Researcher: What are the two sequences, and what is the target?

Modeller: The target is ferrous iron transport protein A from Bacillota, possibly one domain of it; the binder is a nanobody. Every structure and every outcome discussed here is a model's prediction, not a laboratory result.

Target sequence: MKTIVKSLTGRRCLYDMQKKCCCRVVSIPDHPLLDSLGICSDAVITVENKYKFGGPVLLKIDTATVAIGKDIAEQILVEEVAV

Starting nanobody: QVQLVESGGGLVQAGGSLRLSCAASGSIFRFLLMGWYRQAPGKQRELVAVIFSNGGTEYADSVEGRSTISSDNAKNTVYLQLSSLKPEDTAVYYCNAFEEIGGYEIGSGEYWGQGTQVTVSS

Structure prediction before any mutation:
């Protein structure tokens, strides 16, 4: 069923996504650096790693690895990319 | 420019202990995370332990219960205490850090040290 991936009801915060997940950014908070790092609406990003216990989320964006702290990652809405 | 310098490696008997140090140099450095990875010959690099700027820590299952990571922010240094060492712990240990950008909880300055050899003999 691909309807869930195409629906706005499938939105989740980035912090809750699983390792190795490919996601499309739905919205970001007002932050001076996110857009310049390629984290913007409709961007496709990969969760390369995440740490337990409130650690940052590591994202792959093109060829770069970017670490996003928990507080910010909780404010980024994403949806999982469907096959 | 930030440089990570590892020390404390060496040859140790099985059952022994080592304390690895990673000092970050530079005029201004704030880490989002710092930690240790290791790579044995012919294997992929694996996480050993990491400490976050919020004080949280994470350990690989293979070293949990016999390792402790800590930080000394006044010296920009992170320590990894390894005890009950096994031959399987033989590897090059690399310090890794993400520098926090401007206090924004974002790290895009990834740094790696050159590595320190740990050899555990039986």
């Amino acid at each position: 069923m691909k309807t869930i991936v195409k629906s706005l009801t499938g939105r989740r915060c980035l912090y809750d996504m699983q390792k190795k997940c490919c996601c499309r950014v739905v919205s970001i908070p007002d932050h001076p650096l996110l857009d310049s790092l390629g984290i913007c609406s409709d961007a496709v990003i990969t969760v390369e790693n995440k740490y337990k216990f409130g650690g940052p989320v590591l994202l792959k964006i093109d060829t770069a690895t970017v670490a996003i702290g928990k507080d910010i990652a909780e404010q980024i809405l994403v949806e999982e990319v469907a096959v | 420019q930030v440089q990570l310098v590892e020390s404390g490696g060496g040859l140790v008997q099985a059952g022994g202990s080592l304390r690895l140090s990673c000092a970050a140099s530079g005029s201004i450095f704030r880490f989002l995370l710092m930690g240790w990875y290791r790579q044995a010959p012919g294997k992929q690099r694996e996480l050993v332990a990491v400490i976050f700027s919020n004080g949280g820590t994470e350990y690989a299952d293979s070293v949990e219960g016999r390792s402790t990571i800590s930080s000394d922010n006044a010296k920009n240094t992170v320590y990894l205490q390894l005890s009950s060492l096994k031959p399987e712990d033989t590897a090059v240990y690399y310090c890794n850090a993400f520098e926090e950008i401007g206090g924004y909880e974002i790290g895009s300055g990834e740094y790696w040290g050159q590595g320190t050899q740990v050899t555990v003999s039986s």

Residues are numbered sequentially along each chain.

Researcher: Where does the starting nanobody sit?

Modeller: On a largely greasy surface. CDR1 and CDR2 cover the target's Tyr51, Lys52 and Pro56. CDR3 runs beside the target strand holding Thr65, Ala67 and Ile68, and reaches the helical residues Leu34, Leu37 and Ile72. Backbone hydrogen bonds from binder Glu105 to target Gly69 and from binder Gly107 to target Ala67 hold CDR3 alongside. This design is the first reference.

Researcher: Start in CDR3. Evaluate p.Ile106Tyr: better binder, worse binder, or equivalent?

Modeller: Equivalent, by prediction, so the reference stays. Ile106 fills a greasy pocket formed by target His31, Leu34, Leu37, Ile68 and Ile72. Tyrosine keeps those contacts, adds Pro32 and Leu33, and hydrogen-bonds to the backbone of Pro32. Binder Tyr104, however, loses Leu33, and the gain and loss may offset each other.

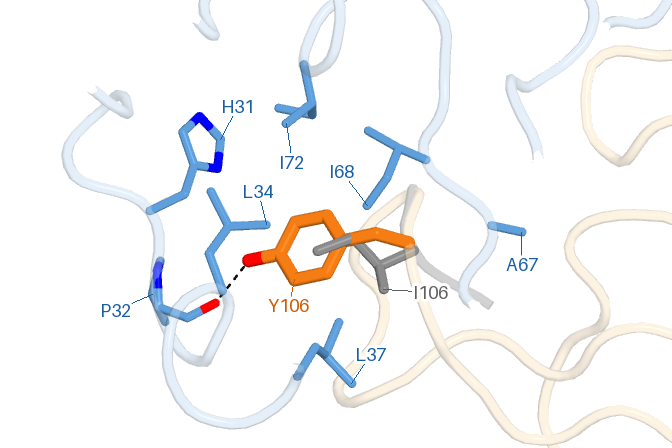
Close-up of p.Ile106Tyr, with the old side chain in gray, the new one in orange and target residues, including Leu37, Ile68 and Ile72, in blue. Here and below, any dashes link polar atoms that lie close in one sampled model; some don't hold up in repeat predictions, and the text doesn't count them.

Researcher: Next candidate, p.Ile101Thr. Would one anticipate it to bind the target less well than the reference?

Modeller: Yes, weaker binding is anticipated, and isoleucine stays. Ile101, in CDR3, rests against target Leu33. Threonine's position is not predicted with confidence, so its contacts can't be read. Its smaller, more polar side chain probably suits a leucine neighbour less well.

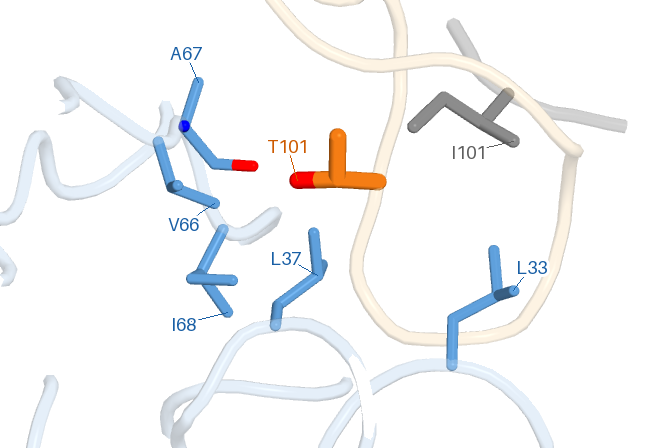
Close-up of p.Ile101Thr, laid onto the earlier design's pose, near target Leu33 and Leu37.

Researcher: Now three together: p.Leu32Tyr in CDR1, with p.Phe52Leu and p.Glu58Asp in CDR2. Is predicted binding lower or higher?

Modeller: Higher, and all three carry forward into a new reference. Tyr32 keeps its predecessor's contacts with target Pro56 and Ala67. Leu52 holds Pro56 and gains Phe53, but gives up Tyr51 and Gly55. Asp58 still hydrogen-bonds to the backbone of Lys52 and now forms a salt bridge with that lysine. The added charge pairing may help, though the three substitutions can't be separated.

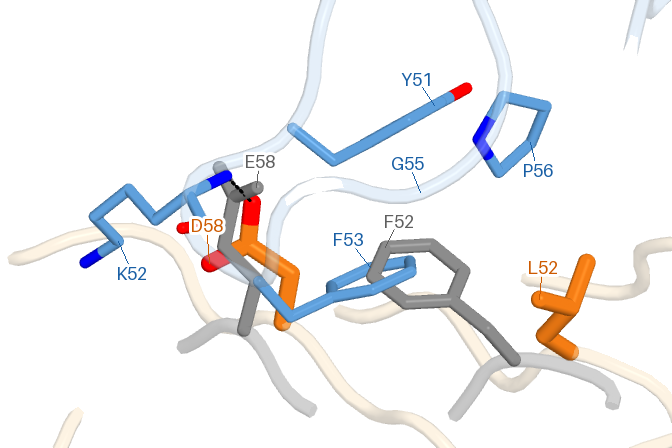
Close-up of p.Glu58Asp and p.Phe52Leu, with target Tyr51, Lys52, Phe53 and Pro56.

Researcher: Does p.Glu110Tyr compromise binding relative to the reference?

Modeller: Yes, the prediction is that it does, so glutamate stays. Glu110, late in CDR3, both touches and hydrogen-bonds to target Thr65. Tyrosine keeps the touch but not the hydrogen bond, whose loss is a likely reason for the drop.

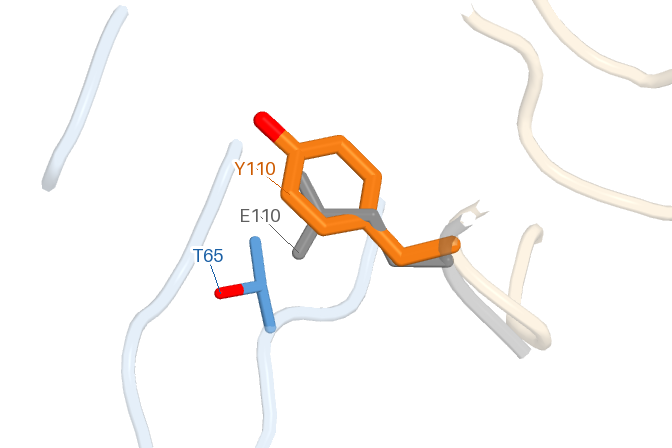
Close-up of p.Glu110Tyr beside target Thr65.

Researcher: So if I introduce p.Ile101Leu and p.Ser108Ala, both in CDR3, does binding go down?

Modeller: No, it is predicted to go up, and both become part of the reference. Leu101 keeps target Leu33 and also reaches Leu37, so greater greasy contact is a plausible reason. Residue 108 only grazes Leu37 before and after. Since the two arrive together, alanine's share is unknown.

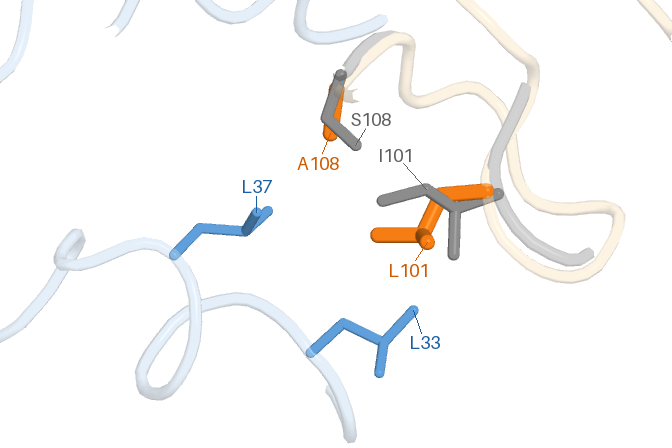
Close-up of p.Ile101Leu and p.Ser108Ala, with target Leu33 and Leu37.

Researcher: Evaluate p.Glu100Arg: better binder, worse binder, or equivalent?

Modeller: Better binder, according to the prediction, and arginine is kept. Yet neither Glu100 nor Arg100 makes a steady contact with the target, and binder Tyr59 even loses a backbone hydrogen bond to Lys52. The contacts don't explain this gain.

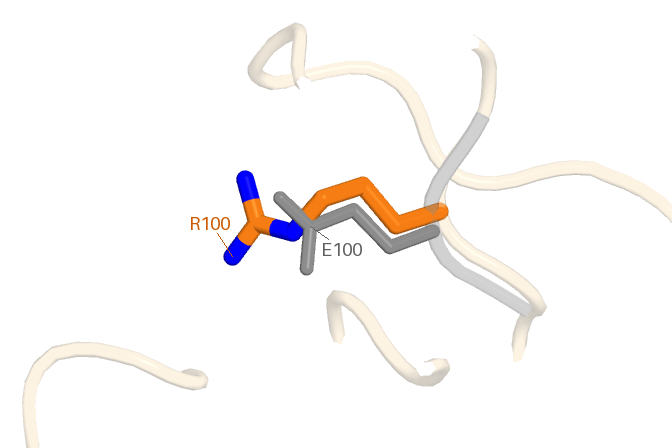
Close-up of p.Glu100Arg, with no target residue close enough to be drawn.

Researcher: Would one anticipate a candidate with p.Leu33Tyr, p.Leu101Phe and p.Ile106Val to bind less well than the reference?

Modeller: Yes, much weaker binding is anticipated, and none is adopted. Tyr33, in CDR1, adds target Pro56 to its Tyr51 contact, but Phe101 loses Leu37 and the smaller Val106 loses Ile72. The whole pose shifts, costing Tyr32 its hold on Ala67, and Val50 and Asp58 theirs on Tyr51. Poorer filling of the greasy pocket may contribute, but no single substitution can be blamed.

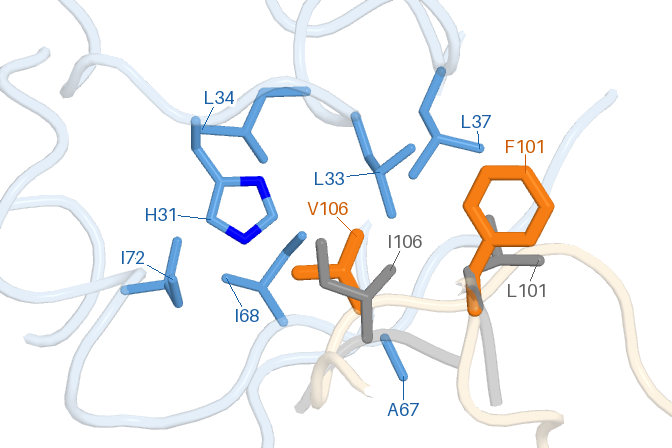
Close-up of p.Ile106Val and p.Leu101Phe, with target Leu33, Leu37, Ile68 and Ile72.

Researcher: Take p.Phe29Ser in CDR1, p.Leu52Phe in CDR2 and p.Gly107Ala in CDR3. Is predicted binding lower or higher?

Modeller: Lower, by a wide margin; the reference is unchanged. Phe52 touches target Tyr51 and Gly55 as well as Pro56, and Ala107 keeps the backbone hydrogen bond to Ala67. Position 29 has no steady target contact with either residue. Ile106 does lose Leu37, but that hardly accounts for so large a fall, which the contacts leave mostly unexplained.

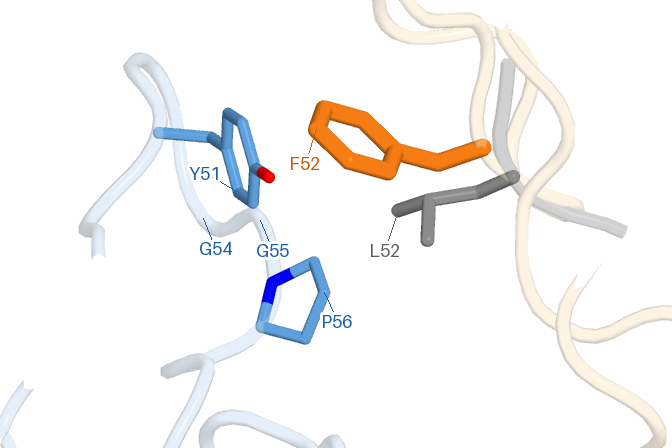
Close-up of p.Leu52Phe, with target Tyr51, Gly55 and Pro56.

Researcher: Does pairing p.Leu52Asn with p.Asp58Glu, both in CDR2, compromise binding?

Modeller: Yes, it is expected to, so Leu52 and Asp58 remain. Asn52 swaps target Pro56 for Phe53. Glu58 keeps its negative charge and the hydrogen bond to the Lys52 backbone, but not the salt bridge; framework Glu64 loses its own salt bridge with Lys52 too. Weaker charge pairing there is a reasonable suspect, though the effects of the two substitutions are not separated.

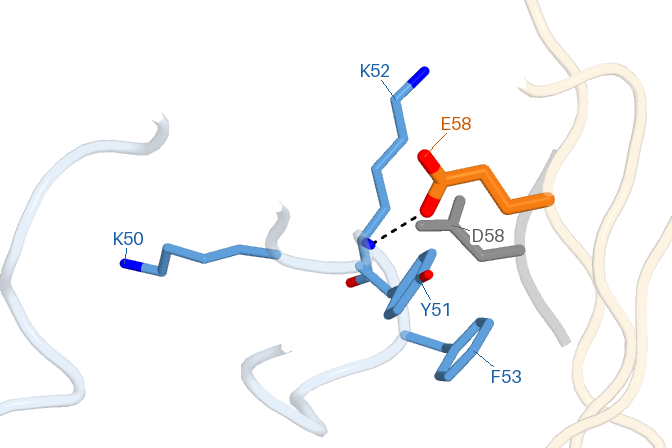
Close-up of p.Asp58Glu, with target Tyr51, Lys52 and Phe53.

Researcher: So if I introduce p.Val50Ile in CDR2 and p.Ile106Trp in CDR3, does binding go down?

Modeller: Yes, it drops sharply in the prediction, and neither is kept. Ile50 still rests on target Tyr51. Trp106 gains His31 and Leu34 but loses Ile68, while Leu33 lets go of Tyr51 and Tyr104 of Pro32. Tryptophan's bulk may disturb its neighbours, but the pair can't be untangled.

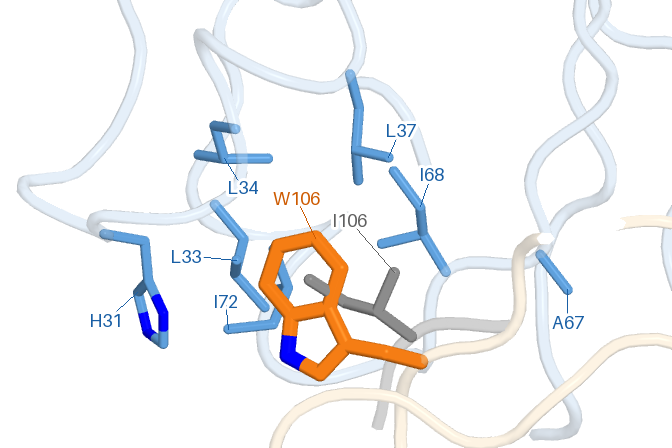
Close-up of p.Ile106Trp, with target His31, Leu34, Leu37, Ile68 and Ile72.

Researcher: Evaluate p.Asp58Lys with p.Tyr104Phe: better binder, worse binder, or equivalent?

Modeller: Worse binder, and far worse, by prediction; the reference holds. Asp58 pairs with target Lys52, while Tyr104 touches His31, Pro32 and Leu33. Neither replacement is placed with confidence, so the new contacts are unknown. Putting a positive lysine near Lys52 would probably repel it, but phenylalanine's part remains open.

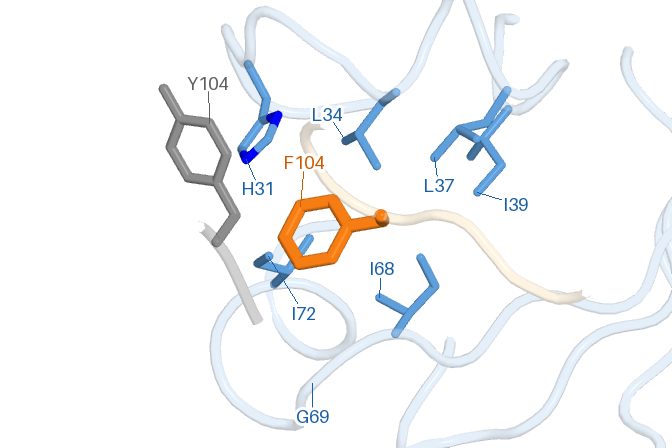
Close-up of p.Tyr104Phe, laid onto the earlier design's pose, near target His31, Leu34 and Leu37.

Researcher: Would one anticipate p.Leu52Tyr, p.Asp58Gln and p.Ala108Trp together to bind less well than the reference?

Modeller: Yes, far weaker binding is anticipated, and all three are dropped. Tyr52 keeps target Pro56. Gln58 still hydrogen-bonds to backbone there, but, being neutral, cannot form the salt bridge with Lys52; Glu64 loses its salt bridge as well. Trp108 merely grazes Thr65. The missing charge pairing is a likely contributor, not a proven cause.

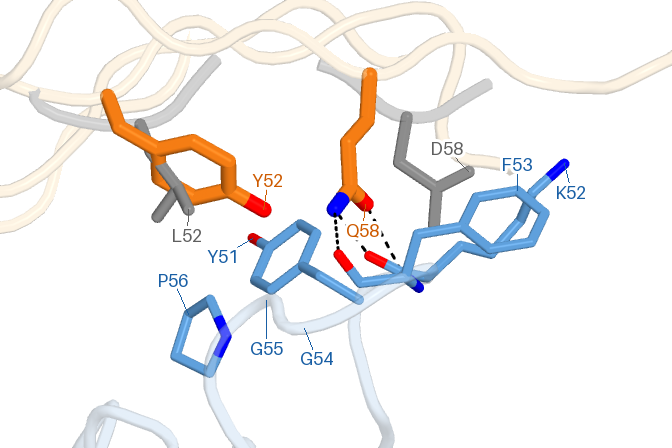
Close-up of p.Asp58Gln and p.Leu52Tyr, with target Tyr51, Lys52, Phe53 and Pro56.

Researcher: Back to the pocket, with p.Ile106Met alone. Is predicted binding lower or higher?

Modeller: Lower, so isoleucine stays. Methionine keeps target Leu37, Ile68 and Ile72 and even adds His31 and Leu33. By contacts alone it should do no harm; they don't explain the loss.

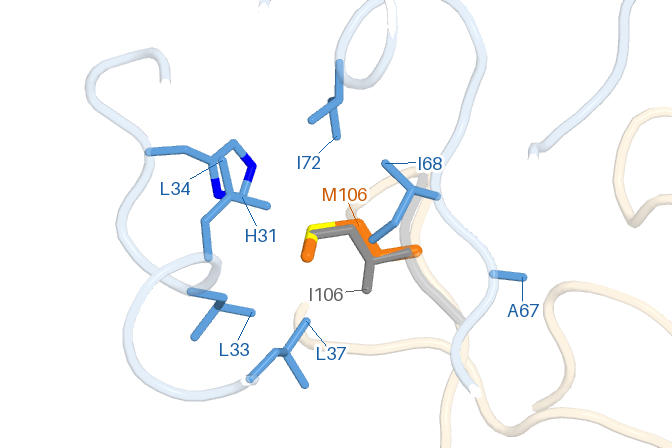
Close-up of p.Ile106Met, with target His31, Leu33, Leu37, Ile68 and Ile72.

Researcher: Does a candidate with p.Tyr32Leu, p.Asp58Glu and p.Ala108Ser compromise binding?

Modeller: Yes, severely, in the prediction, and the reference is untouched. Leu32 keeps target Pro56 and Ala67, and Ser108 only brushes Thr65. Glu58 holds the Lys52 backbone but loses the salt bridge, as does Glu64. Again, weakened charge pairing may matter, with three changes confounded.

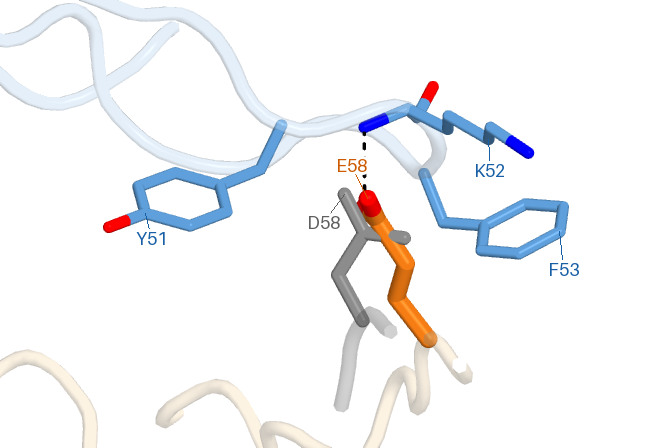
Close-up of p.Asp58Glu, with target Tyr51, Lys52 and Phe53.

Researcher: So if I introduce p.Val50Met, p.Phe98His and p.Tyr104Gln, does binding go down?

Modeller: Yes, a drop is predicted, and none is carried forward. Met50 keeps target Tyr51. In CDR3, His98 loses Leu58 while holding Thr65, and Gln104 keeps only His31, losing Pro32 and Leu33. More polar side chains on a greasy surface are a plausible reason, shared among the substitutions.

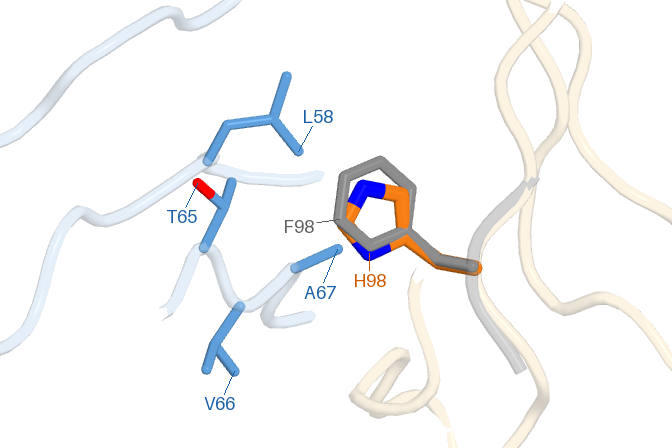
Close-up of p.Phe98His, with target Leu58, Thr65 and Ala67.

Researcher: Position 104 by itself, then. Evaluate p.Tyr104Gly: better binder, worse binder, or equivalent?

Modeller: Worse binder, the prediction says, so tyrosine stays. Glycine has no side chain to cover target His31, Pro32 and Leu33, and all three contacts vanish. That loss is the likely reason.

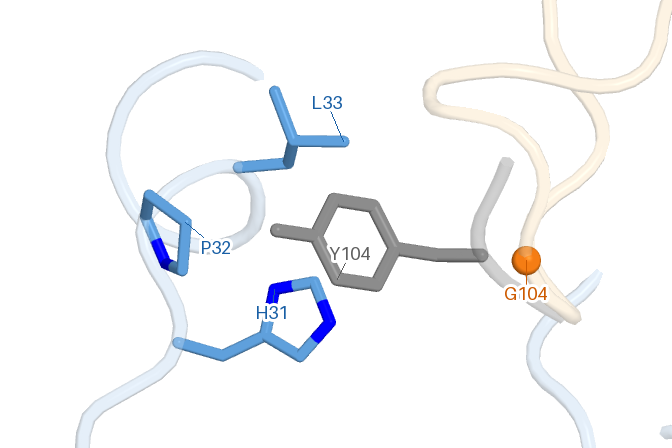
Close-up of p.Tyr104Gly, with target His31, Pro32 and Leu33.

Researcher: Would one anticipate p.Tyr104Leu, which stays greasy, to bind less well than the reference?

Modeller: Yes, weaker binding is anticipated, and it is not adopted. Leucine touches target His31 but not Pro32 or Leu33. It lacks tyrosine's aromatic ring and is smaller, which probably leaves this patch less well covered.

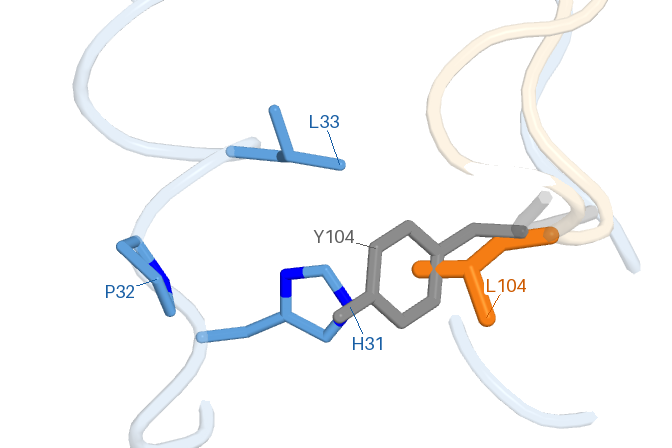
Close-up of p.Tyr104Leu, with target His31, Pro32 and Leu33.

Researcher: And p.Leu101Trp with p.Tyr104Asp: is predicted binding lower or higher?

Modeller: Lower, and the reference stands. Trp101 keeps target Leu33 and Leu37, but Asp104 has no steady target contact. Losing tyrosine's coverage probably hurts, though tryptophan's effect isn't isolated.

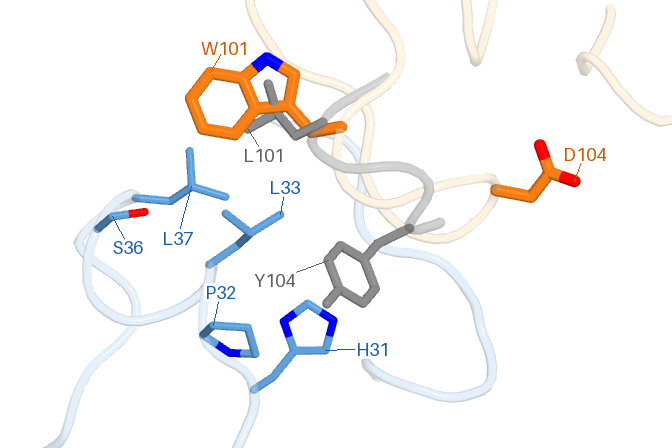
Close-up of p.Leu101Trp and p.Tyr104Asp, with target His31, Pro32, Leu33 and Leu37.

Researcher: Which design is best overall?

Modeller: The reference with Tyr32, Leu52, Asp58, Arg100, Leu101 and Ala108. It is predicted to bind far better than the starting nanobody, with moderate confidence in its interface.

Final nanobody: QVQLVESGGGLVQAGGSLRLSCAASGSIFRFYLMGWYRQAPGKQRELVAVILSNGGTDYADSVEGRSTISSDNAKNTVYLQLSSLKPEDTAVYYCNAFERLGGYEIGAGEYWGQGTQVTVSS

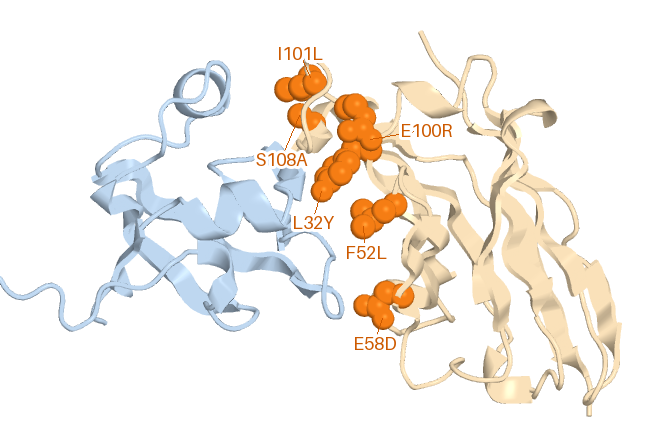
The whole final complex, target in pale blue and binder in pale orange, with side chains that differ from the start shown as orange spheres.

Researcher: What does this target want from a binder?

Modeller: The predictions favor a tyrosine at 104 over target His31, Pro32 and Leu33; glycine and leucine each fall short there alone. They favor a mid-sized greasy residue at 101, beside Leu33 and Leu37: threonine loses alone, while leucine's gain comes alongside Ser108Ala. At 106, isoleucine suits the pocket of Leu37, Ile68 and Ile72. Tyrosine matches it in the starting design, but methionine loses later, so contact alone is a poor guide.

Near target Lys52, an acid at 58 looks favorable, aspartate especially. Glutamate, glutamine and lysine all lose the salt bridge or a confident position, though always in combinations. Glu110 is worth keeping for Thr65. Tyr32, Leu33, Val50, Leu52 and Phe98 supply mostly greasy contact with Tyr51, Pro56 and the neighbouring strand, but their individual worth is untested. Arg100 helps for reasons the contacts don't show.

What the predictions advise against is stripping tyrosine from 104, placing a small polar residue at 101, or giving up the negative charge facing Lys52.